The target is an acetyltransferase from Entotheonella.

Target sequence: MGEGVWIRKHAIIGTNVAIGHYTHIGKKAEIGDTVADLYGVSIGDWSSIGKHTTIGFNVLVGHYTTVRKKVRIGNLVTIGDYVYIGKKAEICDGTVIPDYSVIPPNTKVGCP

Starting binder sequence: MSEKEQAEDMLRRLKTRMKSLIIRLELVLAEPEFGEEEEVDANIIIHGMKRTPIEYAETERRLKAVQ

Co-folded model of the target and the binder:
């Protein structure tokens, strides 16, 4: 866990989660799997995970990336640097979100 | 890629980064209630905006050095 990390109340952080410097995790966010040892989550520096957002396993979130509140991020997702994901968006399994992307609120990406 | 091409590519990406940061800041500032979470997000965006011109200037110097 990096320097300057702020994890808010009732957030649930799994066992294989790496959080970069100066990154904020919002209230009641759920990141990773508390049981599985093999699949991790990496969140870069200067990033933000909004309240009530869920992130599965085997996920990469880059640096300077903002994930707003109530976002659902599945498994095997790669999110680049300088990405903005609007509130209540859903990023489905296996999706790659390139650097500098802006995902509008309530948008589904990579979903069947 | 050559060192020249790498620098040119980086300059292009830094311009795209700034445009994205501007849009992101507008979205955060438009939130109906601007609370602590929005302030954190805005500070992250602003930090990126401060870094980007510095990286741009450094990359320009590298490009001039190889021309």
């Amino acid at each position: 866990m990096g320097e300057g990390v702020w994890i808010r109340k009732h957030a649930i952080i799994g066992t294989n989660v790496a959080i970069g410097h100066y990154t904020h995790i919002g209230k009641k966010a759920e990141i990773g799997d508390t049981v599985a040892d093999l699949y991790g989550v990496s969140i870069g520096d200067w990033s933000s995970i909004g309240k009530h957002t869920t992130i599965g396993f085997n996920v990469l979130v880059g640096h300077y990336t903002t994930v707003r509140k109530k976002v659902r991020i599945g498994n095997l997702v790669t999110i680049g640097d300088y990405v903005y994901i609007g509130k209540k968006a859903e990023i489905c399994d296996g999706t790659v979100i390139p650097d500098y992307s802006v995902i509008p609120p309530n948008t589904k990406v990579g979903c069947p | 890629m050559s060192e020249k091409e790498q620098a040119e590519d980086m300059l292009r990406r830094l311009k795209t980064r700034m445009k994205s940061l501007i849009i992101r800041l507008e979205l955060v500032l438009a939130e109906p209630e601007f609370g602590e979470e929005e302030e954190v997000d805005a500070n992250i965006i602003i930090h990126g905006m401060k870094r980007t011109p510095i990286e741009y200037a450094e990359t320009e110097r590298r490009l001039k050095a190889v021309q």

All structures and outcomes here are computed predictions rather than measurements, and real binding may differ.

The first candidate puts tyrosine in place of the binder's Arg17, and it ranks worse than the starting design. The arginine hydrogen-bonds to target Tyr82 and lies against both that ring and target Tyr100. The tyrosine cannot be placed reliably, but a rigid ring may be unable to follow the arginine's path. The starting sequence remains the working design.

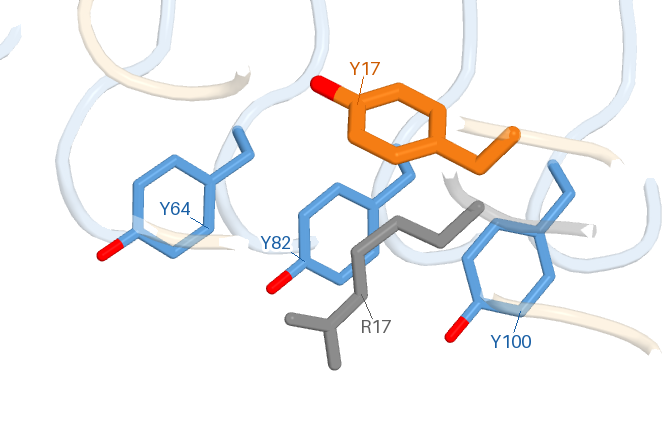
Tyrosine in place of Arg17, with the old side chain gray, the new one orange, and target Tyr64, Tyr82 and Tyr100 blue. Only one of the repeated predictions is pictured each time, with dashes for its possible hydrogen bonds; the text counts only contacts that most of the models share.

With aspartate in place of Glu37, the ranking hardly moves. The glutamate rests against target Gly50 and Lys51 and hydrogen-bonds to the lysine's backbone, whereas aspartate forms salt bridges with target Arg8 and Lys51. The trade appears even, and Glu37 stays.

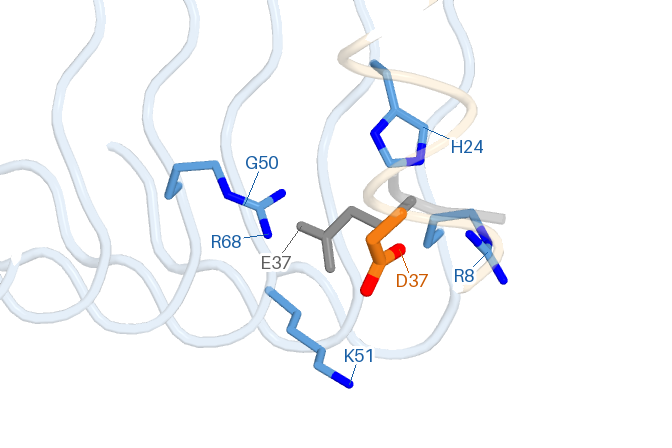
Aspartate in place of Glu37, near target Arg8, Gly50 and Lys51.

Aspartate in place of Ser20 is strongly disfavored by the calculation. The small serine sits against target Tyr100 and hydrogen-bonds to its backbone. No dependable structure emerges for the mutant, though a charged group probably fits poorly so close to the target's main chain.

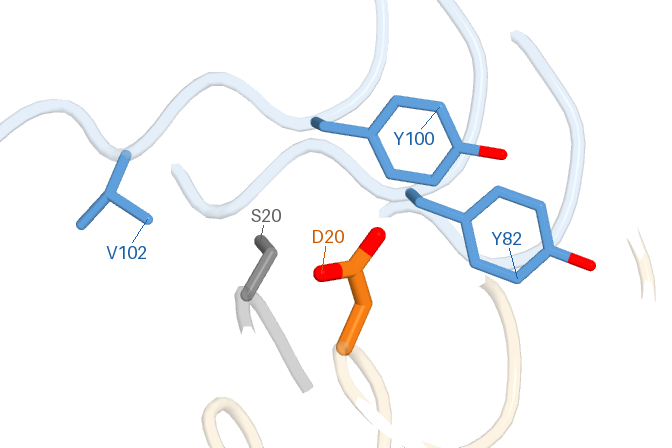
Aspartate in place of Ser20, with target Tyr82, Tyr100 and Val102.

The next candidate, with phenylalanine in place of Leu27, underperforms in silico. Leucine leans on target Tyr84. The phenylalanine's position is uncertain, so crowding by its larger ring is only a possible explanation.

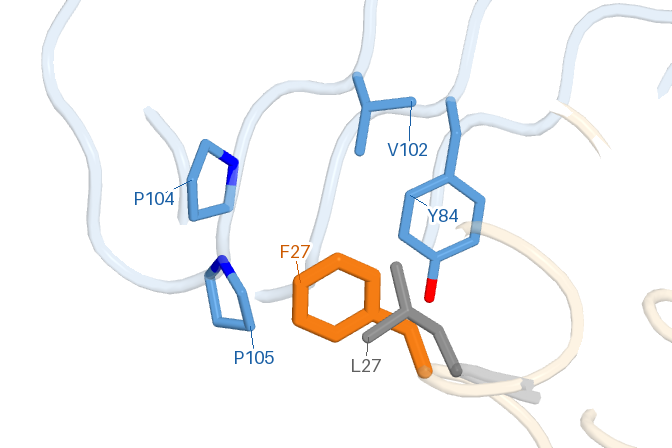
Phenylalanine in place of Leu27, with target Tyr84, Val102, Pro104 and Pro105.

Tyrosine in place of Leu21 makes the modelled interaction weaker. The leucine offers a nonpolar surface to target Tyr82. A longer aromatic side chain may not fit the same space, although the prediction does not settle where it would lie.

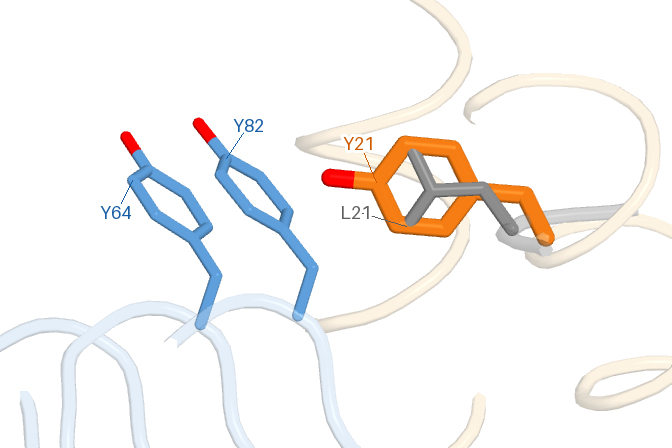
Tyrosine in place of Leu21, beside target Tyr64 and Tyr82.

A candidate with phenylalanine in place of His47 is expected to be a much weaker binder. Histidine, on the binder's second helix, touches target Trp46 and Tyr64 and hydrogen-bonds to the latter. The new contacts are uncertain, but phenylalanine keeps a ring while removing its polar atoms, which suggests that polarity matters here.

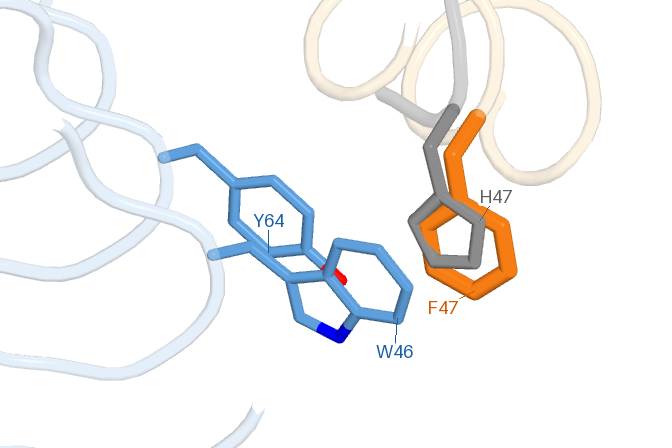
Phenylalanine in place of His47, beside target Trp46 and Tyr64.

In the loop between the binder's helices, aspartate in place of Glu31 ranks worse. Glutamate forms salt bridges with target Arg68 and Lys87. Aspartate carries the same charge on a shorter arm and may lack the reach, though there is no trustworthy model to confirm this.

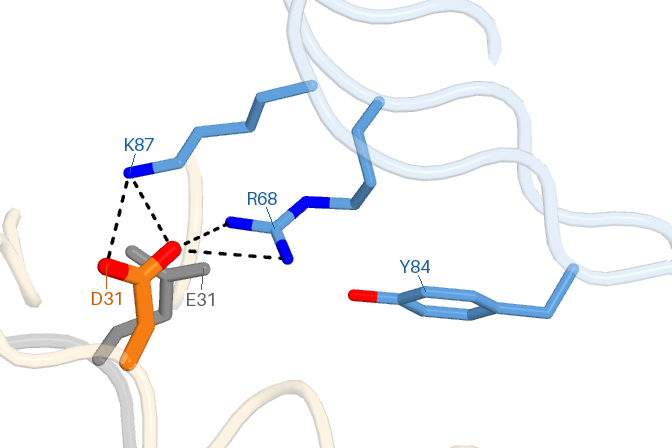
Aspartate in place of Glu31, with target Arg68, Tyr84 and Lys87.

Glutamine in place of Glu36 leaves the modelled interaction about as strong as before. A salt bridge with target Arg8 becomes a hydrogen bond, while binder Arg24 exchanges its hydrogen bond to target Thr66 for one to the backbone of target Val83. The charge at position 36 seems dispensable, but the mutation is not kept.

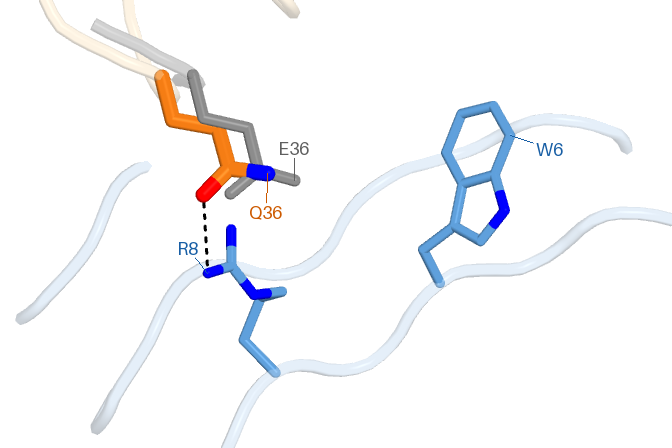
Glutamine in place of Glu36, near target Trp6 and Arg8.

Serine in place of Glu36 is disfavored by the calculation. Its arrangement is unresolved, but since both glutamate and glutamine reach target Arg8, serine is plausibly too short to do so.

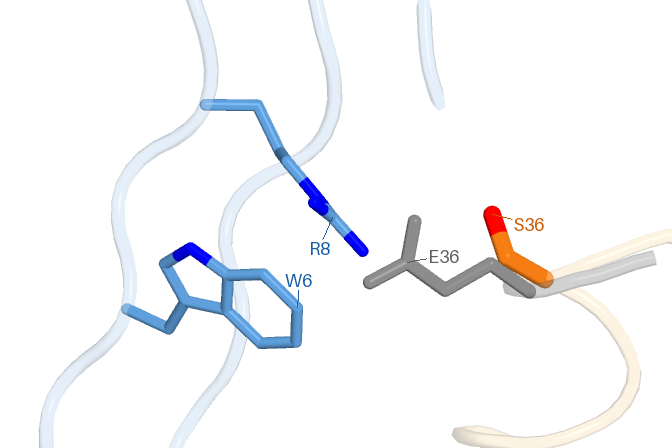
Serine in place of Glu36, near target Trp6 and Arg8.

With tryptophan in place of Ser20, the candidate underperforms in silico. Serine's hydroxyl, which bonds to the backbone of target Tyr100, is gone, and the bulky replacement finds no well-defined position. Taken with the aspartate result, this suggests a site suited to a small, neutral hydrogen-bonding group.

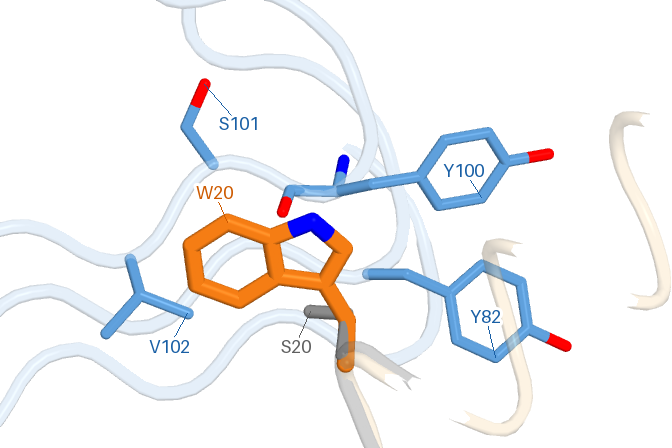
Tryptophan in place of Ser20, overlaid on the working design's pose, with target Tyr82, Tyr100, Ser101 and Val102.

Glutamine in place of His47 makes the modelled interaction much stronger. Glutamine still touches target Trp46 but gives up histidine's contacts with target Tyr64, against which binder Arg51 now settles. Binder Asp41 gains a hydrogen bond to target Thr66 while losing its bonds to target Ser48 and Arg68, and binder Arg24 no longer lies against target Tyr82. These exchanges do not clearly explain so large a gain, though a flexible polar side chain may leave its neighbors more room than a ring does. This candidate becomes the working design.

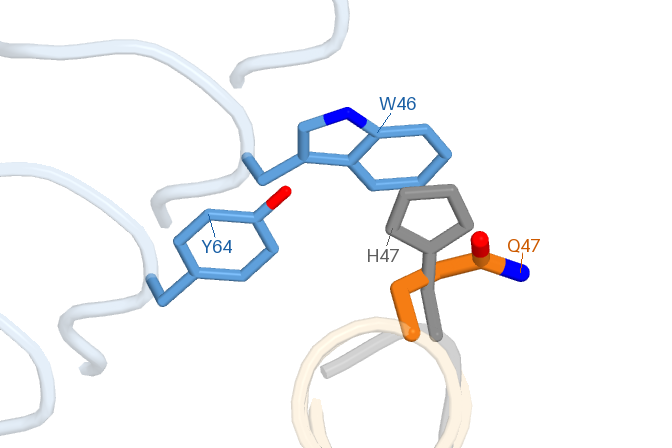
Glutamine in place of His47, beside target Trp46 and Tyr64.

On the binder's first helix, glutamine in place of Arg24 outperforms the working design in silico. Arginine hydrogen-bonds to target Thr66 and the backbone of target Tyr64. Glutamine bonds instead to the backbone of target Tyr82 and keeps the contact with target Tyr84. Binder Asp41 switches back from target Thr66 to Ser48 and Arg68, and binder Glu38 comes to rest against that same arginine. The shorter, neutral side chain may let this polar network settle more comfortably. The mutation is carried forward along with Gln47.

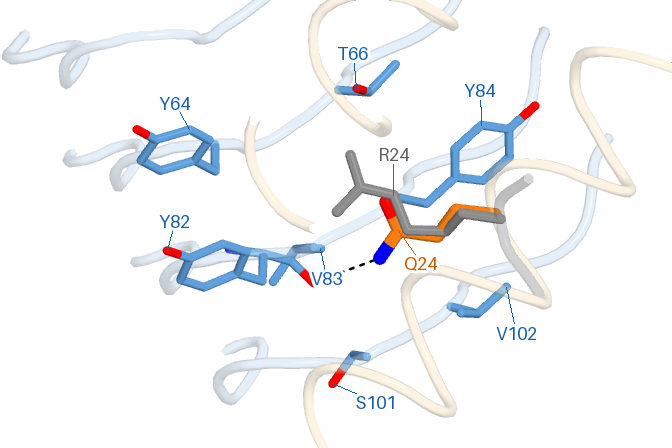
Glutamine in place of Arg24, with target Tyr64, Thr66, Tyr82 and Tyr84.

Lysine in place of Leu27 ranks far worse than the new working design. Lysine still touches target Tyr84, but contacts shift further along the helix. Binder Arg13 and Arg17 come away from target Tyr100, and binder Ser20 loses its hydrogen bond to that residue's backbone. Arg17 now meets target Tyr64, and Ser20 meets target Tyr82. A positive charge at position 27 may be displacing the first helix.

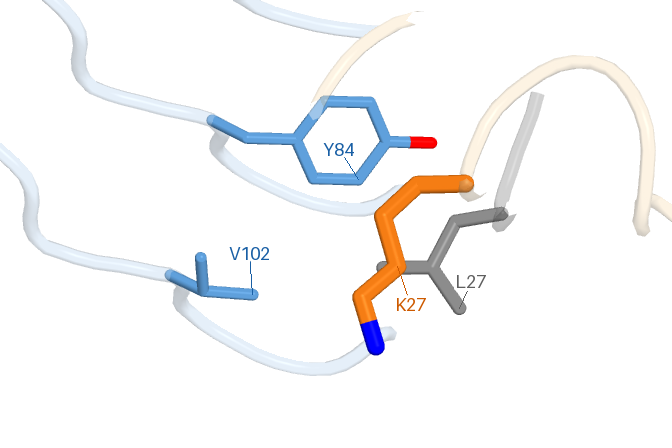
Lysine in place of Leu27, near target Tyr84 and Val102.

With leucine in place of Gln24, the modelled interaction gets much weaker. Leucine lies against target Tyr82 and Tyr84, but its side chain cannot hydrogen-bond to the target backbone. Binder Arg13, Arg17 and Ser20 lose the same contacts with target Tyr100 as in the previous candidate and find the same new partners. Glutamine's hydrogen bond may therefore help hold the whole helix in position.

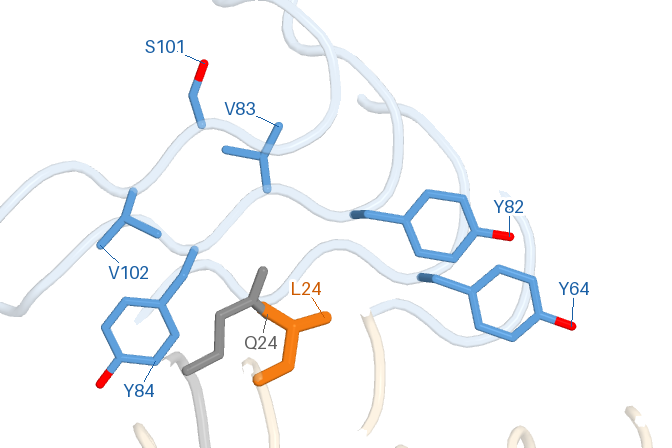
Leucine in place of Gln24, with target Tyr82, Val83 and Tyr84.

Histidine in place of Leu27 ranks about level with the working design. It touches target Tyr84 as leucine does, and binder Val28 joins it there, while binder Arg13 loses contact with target Tyr100. A small, mostly uncharged ring seems acceptable, but Leu27 is retained.

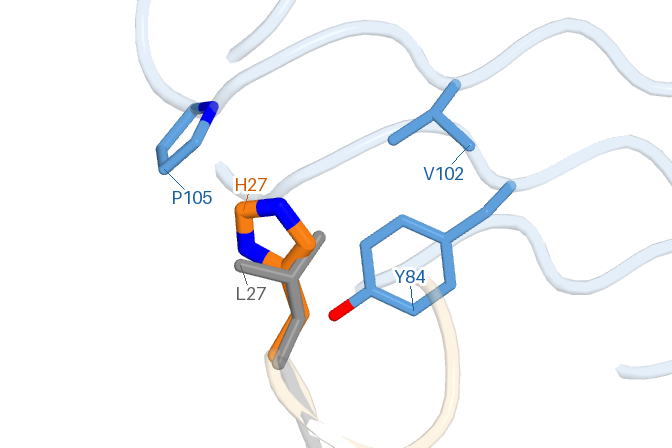
Histidine in place of Leu27, with target Tyr84, Val102 and Pro105.

Threonine in place of Leu27 makes no appreciable difference to the calculation. The contact with target Tyr84 persists, and binder Ile45 now reaches that ring too. Position 27 apparently needs modest size and no charge more than it needs leucine itself. The working design is unchanged.

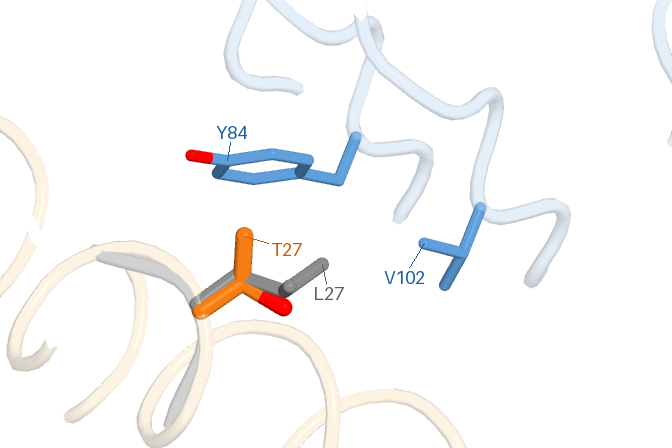
Threonine in place of Leu27, near target Tyr84 and Val102.

A candidate with threonine in place of Ile23 is expected to bind about as well as the working design. Both side chains touch target Val102, and their similar branching probably lets one stand in for the other. Ile23 stays.

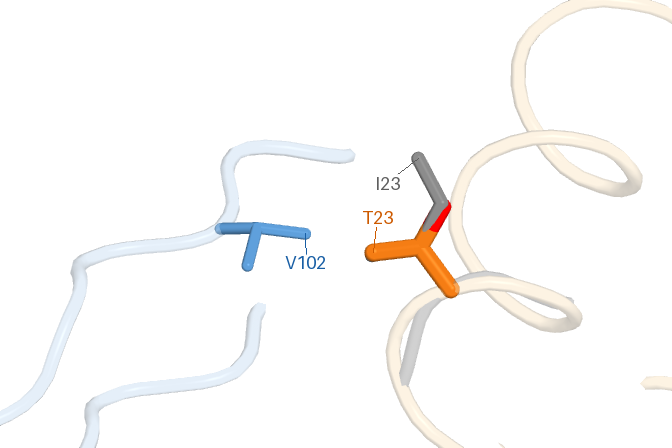
Threonine in place of Ile23, beside target Val102.

Valine in place of Gln24 is heavily disfavored by the calculation. Valine touches target Tyr84 and Val102, but the hydrogen bond to the backbone of target Tyr82 disappears. Binder Ser20, Ile23 and Ile44 lose their packing against target Tyr100, Val102 and Tyr64, respectively. A new contact between binder Val28 and target Tyr84, and a salt bridge between binder Glu38 and target Lys69, evidently do not compensate. As with leucine, nonpolar contact seems a poor substitute for hydrogen bonding at this position.

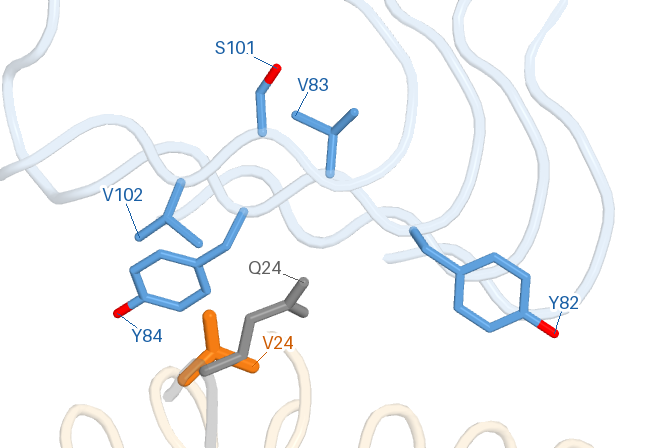
Valine in place of Gln24, with target Tyr82, Tyr84 and Val102.

The best design overall has glutamine in place of both Arg24 and His47. It ranks far better than the starting design, and its interface is predicted with confidence.

Final binder sequence: MSEKEQAEDMLRRLKTRMKSLIIQLELVLAEPEFGEEEEVDANIIIQGMKRTPIEYAETERRLKAVQ

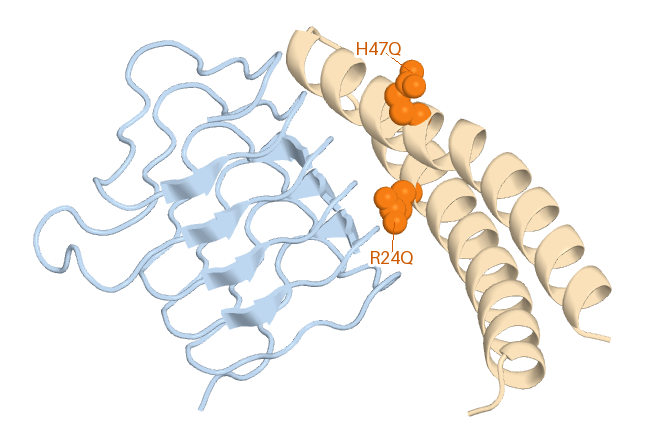
The final complex, with the target pale blue, the binder pale orange, and binder Gln24 and Gln47 as orange spheres.

The predictions favor a binder that covers this target's exposed aromatic rings while hydrogen-bonding to the backbone beside them. On the binder's first helix, Arg13, Thr16, Arg17 and Leu21 cover target Tyr100 and Tyr82, and a small Ser20 and a polar Gln24 reach the main chain. Binder positions 23 and 27, against target Val102 and Tyr84, accept uncharged side chains of modest size. On the second helix, Ile44 lies against target Trp46 and Tyr64, and a flexible, polar Gln47 is preferred beside Trp46, with binder Arg51 engaging target Tyr64 and Tyr82.

The target's positive side chains are met by acidic ones in the model: binder Glu31, Glu38 and Asp41 pair with target Arg68, and Glu31 also with target Lys87. Binder position 36 appears to need a polar side chain long enough to reach target Arg8. The calculations argue against shortening positions 31 and 36, placing aspartate at 20 or lysine at 27, making 24 or 47 nonpolar, and adding large aromatic side chains at 17, 20, 21 or 27.